Student: The target is a YciI family protein from an unclassified Georgenia, possibly just one domain: MAMRVLLQYLAGEVPEAERADNVAALWAWVDDLAARPEHVLTVAVGEGVRVSADGVGPAAGSVFGVSVVDVADLDAATALVRDWPELAYGGAVDARPELVR

The starting binder is a nanobody, numbered sequentially rather than by an antibody scheme: QVQLQESGGGLVQPGGSLRLSCAASGSFDKILGMGWYRQTPGNQRELVATIFSGGGTNYADSLKGRFTISRENAENTVYLQMNSLKPEDTAIYYCKYEVYFEDRPPTIYWGQGTQVTVSS

Folding the sequences together gives this model.
């Protein structure tokens, strides 16, 4: 019936002068998402580390947040994020369904 | 397409007030945010204030209390009430809309700018 989907928020290129306002817009958007029945959790994240066979180094990539939502299908997941404000700056949201055993 | 029409700028004496407005016209599905930035020669644009679709606001810290952002009930016009104006507020003021369309990603639109001059 429902599927669990991981949303990964990928950073765009936000001009420095617009950064603080964009951060406020992103939090306002997350607050709206969190009020929806589909929402399970959201975590904003900072710079990270990577553990590999070579040891510990900085994490690569542009993920700065994730959400988990319960939706009917991937089309419903994409509908939730089509108005994500950082899309205007070239950001992206990857929506990945949970694999079920 | 979205068109923005700014008005309300001009010359004012220190301590005076002005009310800027910016009306959006055209076809769009949702306004995500409406706001004001300002710019002086040789500097980058700086945030003045934004109001989001849910009603939340964001102000530059130094301007809170003197400037108030609001919107018309029809949601297509944003206002900036500027009180206790100082010569340092002299700038070109730009409205900014972030607009959502069902058939494309959110897009940012800027107004052409309106001059506010506070005489010393």
């Amino acid at each position: 019936m429902a599927m669990r989907v991981l949303l990964q928020y990928l950073a765009g290129e936000v001009p420095e002068a617009e950064r603080a306002d964009n951060v406020a817009a992103l939090w306002a958007w997350v607050d709206d998402l969190a009020a929806r029945p589909e929402h399970v959790l959201t975590v904003a994240v900072g710079e990270g580390v990577r553990v590999s066979a070579d040891g510990v180094g900085p994490a690569a990539g542009s993920v700065f947040g994730v959400s988990v939502v319960d939706v009917a299908d991937l089309d419903a997941a994409t509908a939730l994020v089509r108005d994500w404000p950082e899309l205007a700056y070239g950001g992206a949201v990857d929506a990945r369904p949970e694999l079920v055993r | 397409q979205v068109q923005l029409q700014e008005s309300g700028g001009g010359l004012v004496q220190p301590g005076g007030s002005l009310r800027l407005s910016c009306a959006a016209s055209g076809s769009f599905d949702k306004i995500l945010g409406m706001g004001w930035y300002r710019q002086t020669p040789g500097n980058q644009r700086e945030l003045v204030a934004t109001i989001f679709s849910g009603g939340g606001t964001n102000y530059a810290d130094s301007l809170k209390g003197r400037f108030t952002i609001s919107r018309e009930n029809a949601e297509n016009t944003v206002y900036l009430q500027m009180n206790s104006l100082k010569p340092e507020d002299t700038a070109i003021y730009y409205c900014k809309y972030e607009v959502y369309f069902e058939d494309r990603p959110p897009t940012i639109y800027w107004g052409q700018g309106t001059q506010v001059t506070v005489s010393s």

Where do they meet?

Tutor: On a mostly helical surface. The nanobody's framework and CDR2 cover a target stretch containing acidic Glu18 and Asp21 and small Ala24, Ala25 and Ala28. CDR3, helped by CDR1, lies along the target from Arg82 to Tyr89. All structures, and all verdicts on whether binding rises, falls or holds, are computed rather than measured.

Student: The start is the current lead, then. What about arginine in place of its Lys96 and phenylalanine in place of Asp103, both in CDR3?

Tutor: That candidate is predicted to be very damaging. Lys96 forms a salt bridge with target Glu18 and a hydrogen bond with target Tyr89, while Asp103 only grazes target Arg82. The variant has no reliable pose. Arginine keeps the charge, but its broader tip may fit poorly.

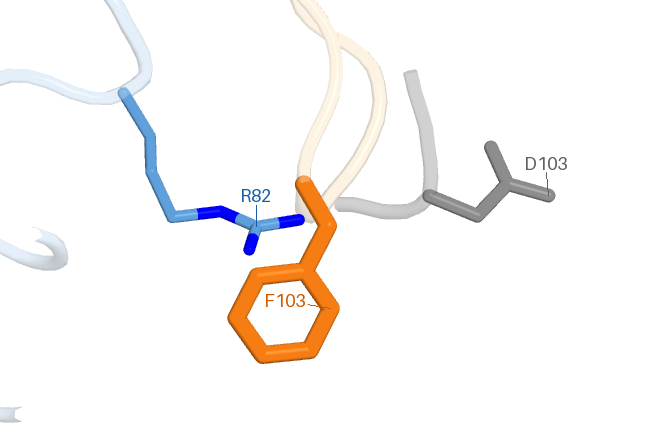
Phenylalanine in place of Asp103 near target Arg82, overlaid on the earlier pose, with the old side chain gray, the new orange and target residues blue. Here and below, any dashes link polar atoms that lie close in one sampled model; the description keeps to bonds found in a majority of the models.

Student: And leucine in place of Glu98 with phenylalanine in place of Tyr100, also in CDR3?

Tutor: Predicted affinity is much higher, and this becomes the current lead. Position 98 still rests on target Pro85, and position 100 on target Arg82 and Asp83. Shedding a charge and a hydroxyl probably makes these surfaces cheaper to bury. The gain comes despite binder Lys30 losing its salt bridge to target Asp83.

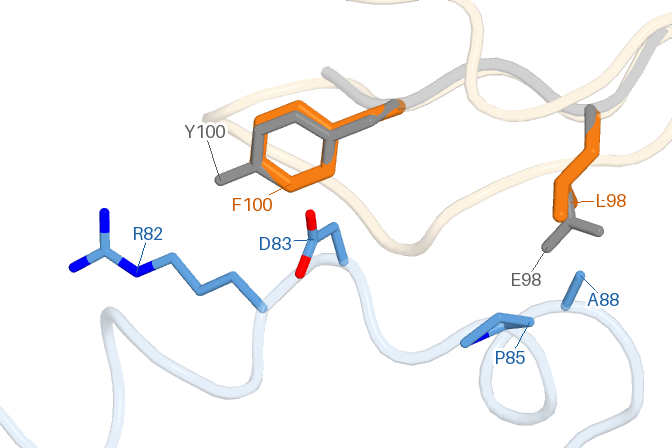
Leucine in place of Glu98 and phenylalanine in place of Tyr100, with target Arg82, Asp83 and Pro85.

Student: What about leucine in place of CDR2's Phe52 and valine in place of CDR3's Thr107?

Tutor: They are predicted to be tolerated, leaving the lead unchanged. Phe52 covers target Ala24, Ala25 and Ala28, whereas leucine reaches only Ala25. Position 107 skims target Ala88 either way. Binder Leu47, Thr50 and Asn58 also lose contacts, including Thr50's hydrogen bond to target Asp21, so the even result is hard to explain.

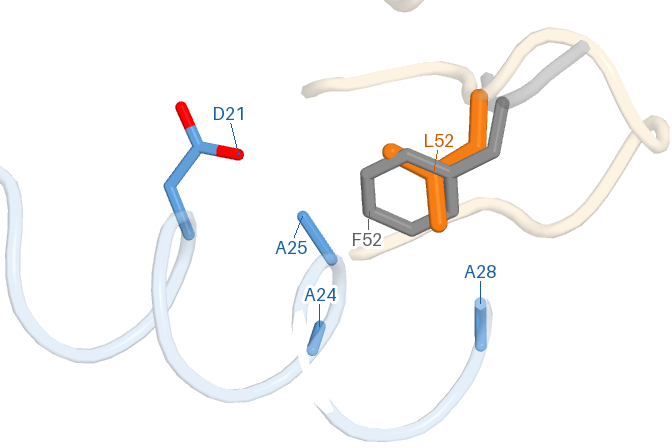
Leucine in place of Phe52, with target Ala24, Ala25 and Ala28.

Student: Valine in place of Thr50 in CDR2, with arginine in place of Ile108 in CDR3?

Tutor: This candidate ranks worse. Valine lacks the hydroxyl that bonds to target Asp21 and hardly reaches it. Arginine gains a salt bridge to target Glu18 and stays against target Tyr89, but gives up target Ala88. The new charge pair apparently fails to repay those losses.

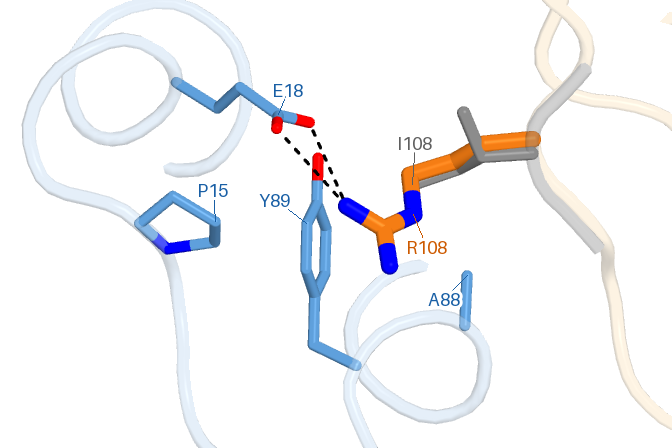
Arginine in place of Ile108, with target Glu18, Ala88 and Tyr89.

Student: How about lysine in place of CDR1's Leu32 and histidine in place of CDR2's Asn58?

Tutor: They are predicted to impair binding. Lysine keeps leucine's contact with target Asp83 and adds a salt bridge, while histidine sits against target Ala24 as asparagine does. The contacts don't explain the drop, though stripping water from a new charge can cost more than pairing it returns.

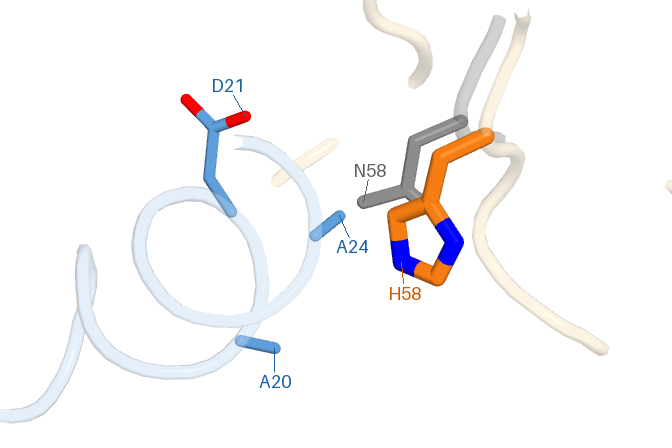
Histidine in place of Asn58, with target Ala20, Asp21 and Ala24.

Student: Phenylalanine in place of Leu98, with tyrosine in place of Ile108?

Tutor: Predicted affinity is far lower. The lead's aliphatic side chains lie against target Pro85, Ala88 and Tyr89. With two rigid rings there, no convincing arrangement emerges, perhaps for lack of room.

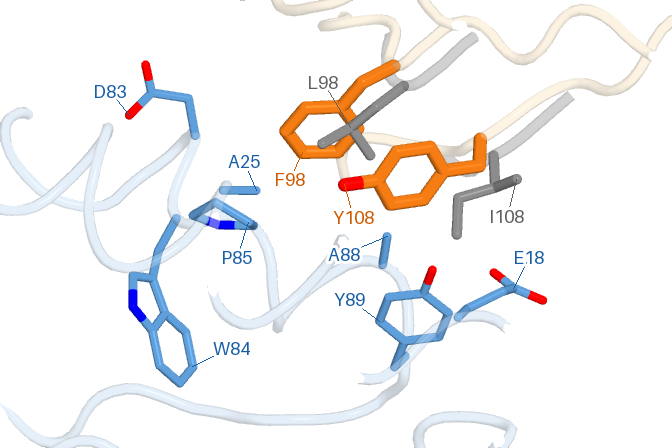
Tyrosine in place of Ile108 and phenylalanine in place of Leu98, with target Pro85, Ala88 and Tyr89.

Student: What about tyrosine in place of Phe100, with valine in place of Thr107?

Tutor: That is predicted to be very harmful. Tyrosine keeps the ring against target Arg82 and Asp83 and even adds a hydrogen bond to Arg82, while valine remains at the edge of target Ala88. Since Val107 appears in an earlier tolerated pair, suspicion falls on the hydroxyl, which may be costly to bury.

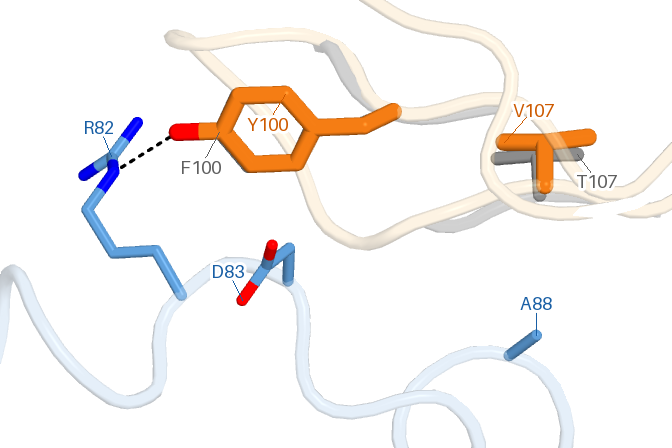
Tyrosine in place of Phe100 and valine in place of Thr107, with target Arg82, Asp83 and Ala88.

Student: And tyrosine in place of Phe100 with tryptophan in place of Pro106, further along CDR3?

Tutor: It ranks far worse. Pro106 nestles against target Asp83 and Leu87, and the variant's position is uncertain. Tryptophan adds bulk and removes proline's backbone restraint, but Tyr100 could account for the loss alone.

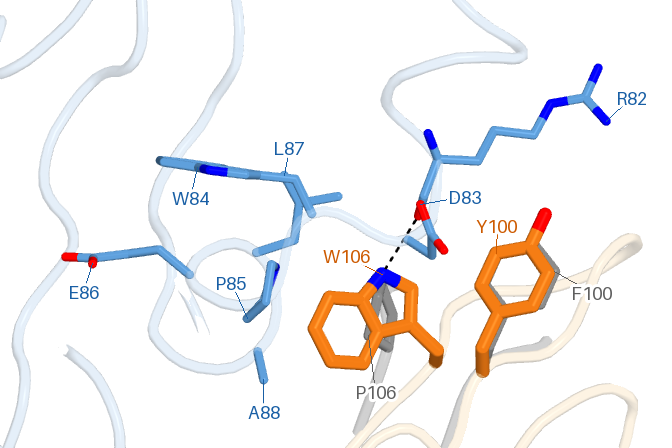
Tryptophan in place of Pro106 and tyrosine in place of Phe100, with target Arg82, Asp83 and Leu87.

Student: Asparagine in place of Thr50, with proline in place of Ile108?

Tutor: These are predicted to be harmless, and the current lead stays. Asparagine preserves the hydrogen bond to target Asp21, while proline largely withdraws from target Ala88 and Tyr89. New contacts may compensate: binder Lys30 pairs with target Asp83, binder Leu47 meets target Ala20, and binder Pro105 meets target Leu87.

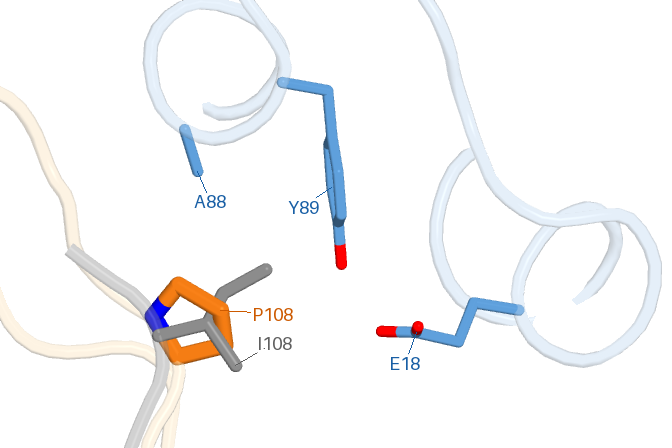
Proline in place of Ile108, with target Glu18, Ala88 and Tyr89.

Student: Tyrosine in place of Phe100, with histidine in place of Pro106?

Tutor: Predicted affinity is much lower. The lead's packing on target Arg82, Asp83 and Leu87 gives way to an unresolved pose. Histidine is smaller than tryptophan and more polar, but Tyr100 again obscures its effect.

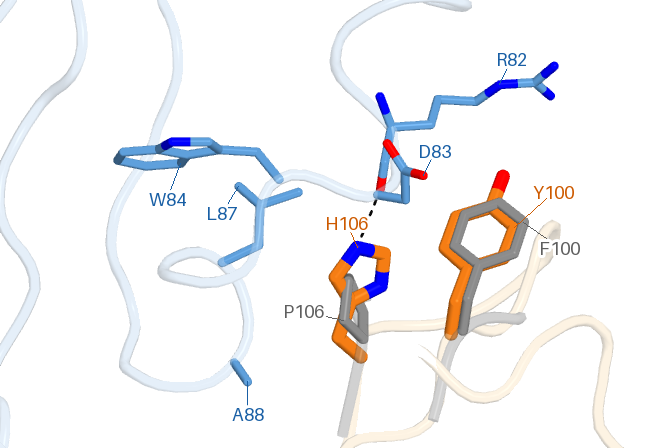
Histidine in place of Pro106 and tyrosine in place of Phe100, with target Arg82, Asp83 and Leu87.

Student: What about tyrosine in place of Leu32 and phenylalanine in place of Leu98?

Tutor: The pair is predicted to be severely damaging. These leucines meet target Asp83 and Pro85 respectively, and the aromatic version cannot be placed with confidence. Crowding is plausible at either position.

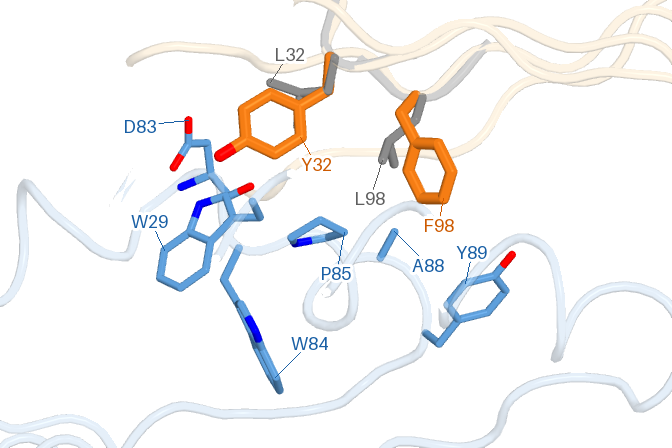
Tyrosine in place of Leu32 and phenylalanine in place of Leu98, overlaid on the earlier pose, with target Asp83 and Pro85.

Student: Tyrosine in place of Leu32, with tryptophan in place of Phe100?

Tutor: This ranks far worse. Both original residues press on target Asp83, so enlarging them together may overfill that spot. No dependable pose is available to check this.

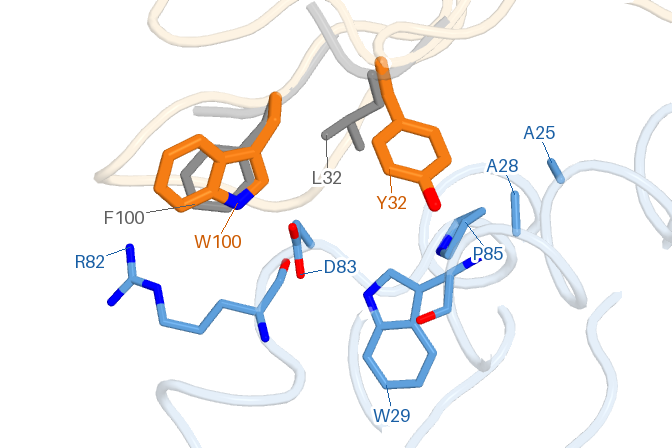
Tyrosine in place of Leu32 and tryptophan in place of Phe100, with target Arg82, Asp83 and Pro85.

Student: And aspartate in place of Thr50 with leucine in place of Pro106?

Tutor: They are predicted to impair binding greatly, and the pose is doubtful. Aspartate would put a negative charge beside target Asp21, where threonine offers a hydrogen bond. Leucine could loosen the loop that meets target Asp83 and Leu87.

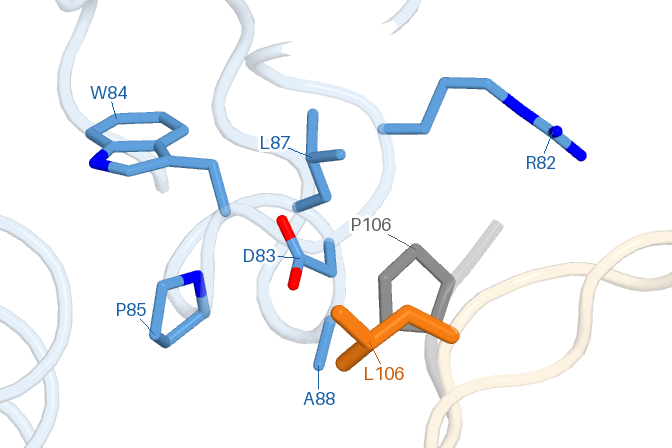
Leucine in place of Pro106, with target Asp83, Pro85 and Leu87.

Student: Aspartate in place of Asn58, with isoleucine in place of Thr107?

Tutor: Predicted affinity is lower. Position 58 still touches target Ala24, but now carries a negative charge near target Asp21, which may repel it. Isoleucine loses threonine's faint contact with target Ala88.

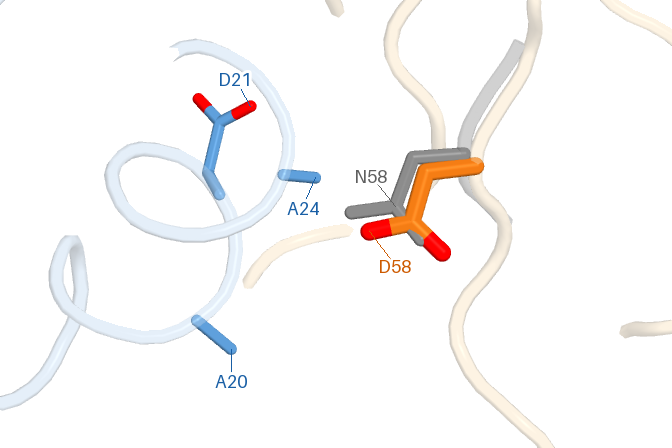
Aspartate in place of Asn58, with target Ala20, Asp21 and Ala24.

Student: What about isoleucine in place of CDR1's Lys30 and valine in place of Ile108?

Tutor: That is predicted to be very harmful. Lys30 only brushes target Asp83 in the lead, and isoleucine makes no lasting contact. Valine keeps target Tyr89 but loses target Ala88. These small changes hardly explain the drop, although removing a positive charge near an acid may matter.

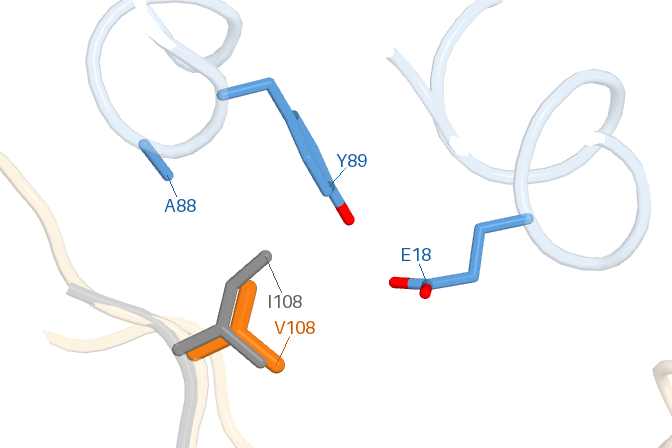
Valine in place of Ile108, with target Glu18, Ala88 and Tyr89.

Student: Glutamine in place of Leu98, with aspartate in place of Pro106?

Tutor: It ranks far worse, with no trustworthy pose. Two nonpolar contacts turn polar: glutamine would face target Pro85, and aspartate would approach target Leu87 and the like-charged Asp83. Either could be responsible.

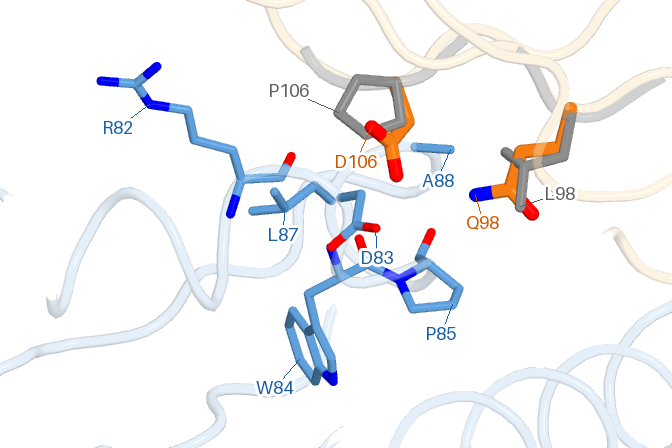
Aspartate in place of Pro106 and glutamine in place of Leu98, overlaid on the earlier pose, with target Asp83, Pro85 and Leu87.

Student: Tyrosine in place of Phe52, with phenylalanine in place of Leu98?

Tutor: Predicted affinity is far lower, and the docking is uncertain. The three target alanines under Phe52 have no side-chain partner for a hydroxyl. However, Phe98, facing target Pro85, recurs in candidates that fare this badly, so tyrosine may be blameless.

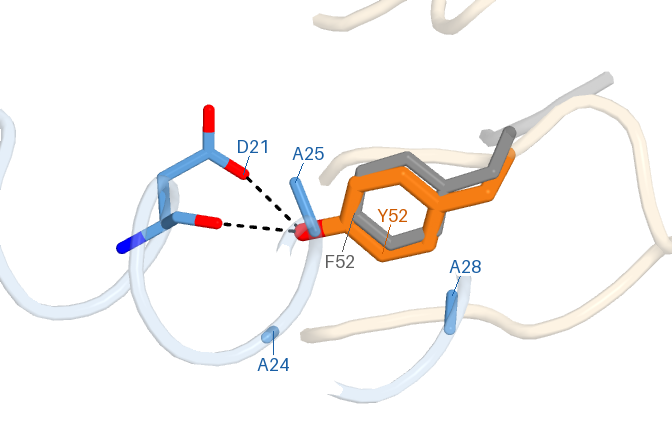
Tyrosine in place of Phe52, with target Ala24, Ala25 and Ala28.

Student: And serine in place of CDR2's Gly56 with valine in place of Ile108?

Tutor: This is predicted to be advantageous and becomes the current lead. Serine lightly touches target Ala28, where glycine makes no steady contact. Valine again keeps target Tyr89 without Ala88, and binder Lys30 regains its salt bridge to target Asp83. Neither replacement can take sole credit, but Val108's presence here suggests that losing Lys30 drives the earlier drop.

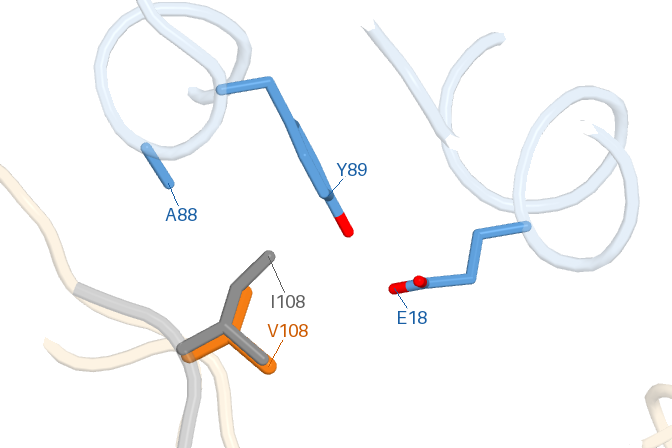
Valine in place of Ile108, with target Glu18, Ala88 and Tyr89.

Student: What about valine in place of CDR1's Asp29 and lysine in place of Thr107?

Tutor: They are predicted to be tolerated, so the lead stands. Position 29 stays clear of the target, and lysine, like threonine, only skirts target Ala88. Both positions are probably too peripheral to matter much.

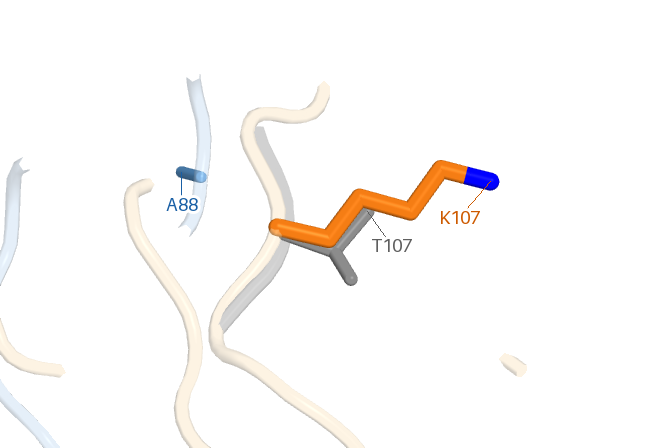
Lysine in place of Thr107, with target Ala88.

Student: Which design comes out best overall?

Tutor: The one carrying Ser56, Leu98, Phe100 and Val108. It ranks far better than the start and has a confidently predicted interface. Its sequence is: QVQLQESGGGLVQPGGSLRLSCAASGSFDKILGMGWYRQTPGNQRELVATIFSGGSTNYADSLKGRFTISRENAENTVYLQMNSLKPEDTAIYYCKYLVFFEDRPPTVYWGQGTQVTVSS

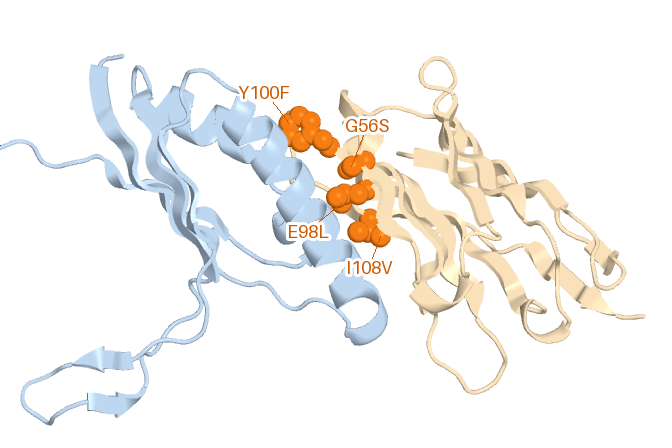
The final complex, with the target pale blue, the binder pale orange and side chains that differ from the start as orange spheres.

Student: So what does this target want from a binder?

Tutor: The predictions favor a close-fitting nonpolar patch: binder Leu98 on target Pro85, Phe100 on target Arg82 and Asp83, Leu32 on target Asp83, and Pro106 on target Asp83 and Leu87. Modest nonpolar side chains suit position 108 against target Tyr89, and phenylalanine or leucine at 52 suits the target's alanines.

Around this, they favor keeping binder Lys96 by target Glu18 and Asp21, Lys30 by target Asp83, and a neutral hydrogen-bond donor at 50. Binder Glu102, Tyr37, Leu47 and Trp110 also make contacts, but are never varied. Positions 29 and 107 look more permissive.

The predictions disfavor larger rings at 32, 98 and 100, a hydroxyl on Phe100, replacing Pro106, and acids near target Asp21. Because replacements come in pairs, each preference is an inference, and an added salt bridge or hydrogen bond is no guarantee of higher predicted affinity.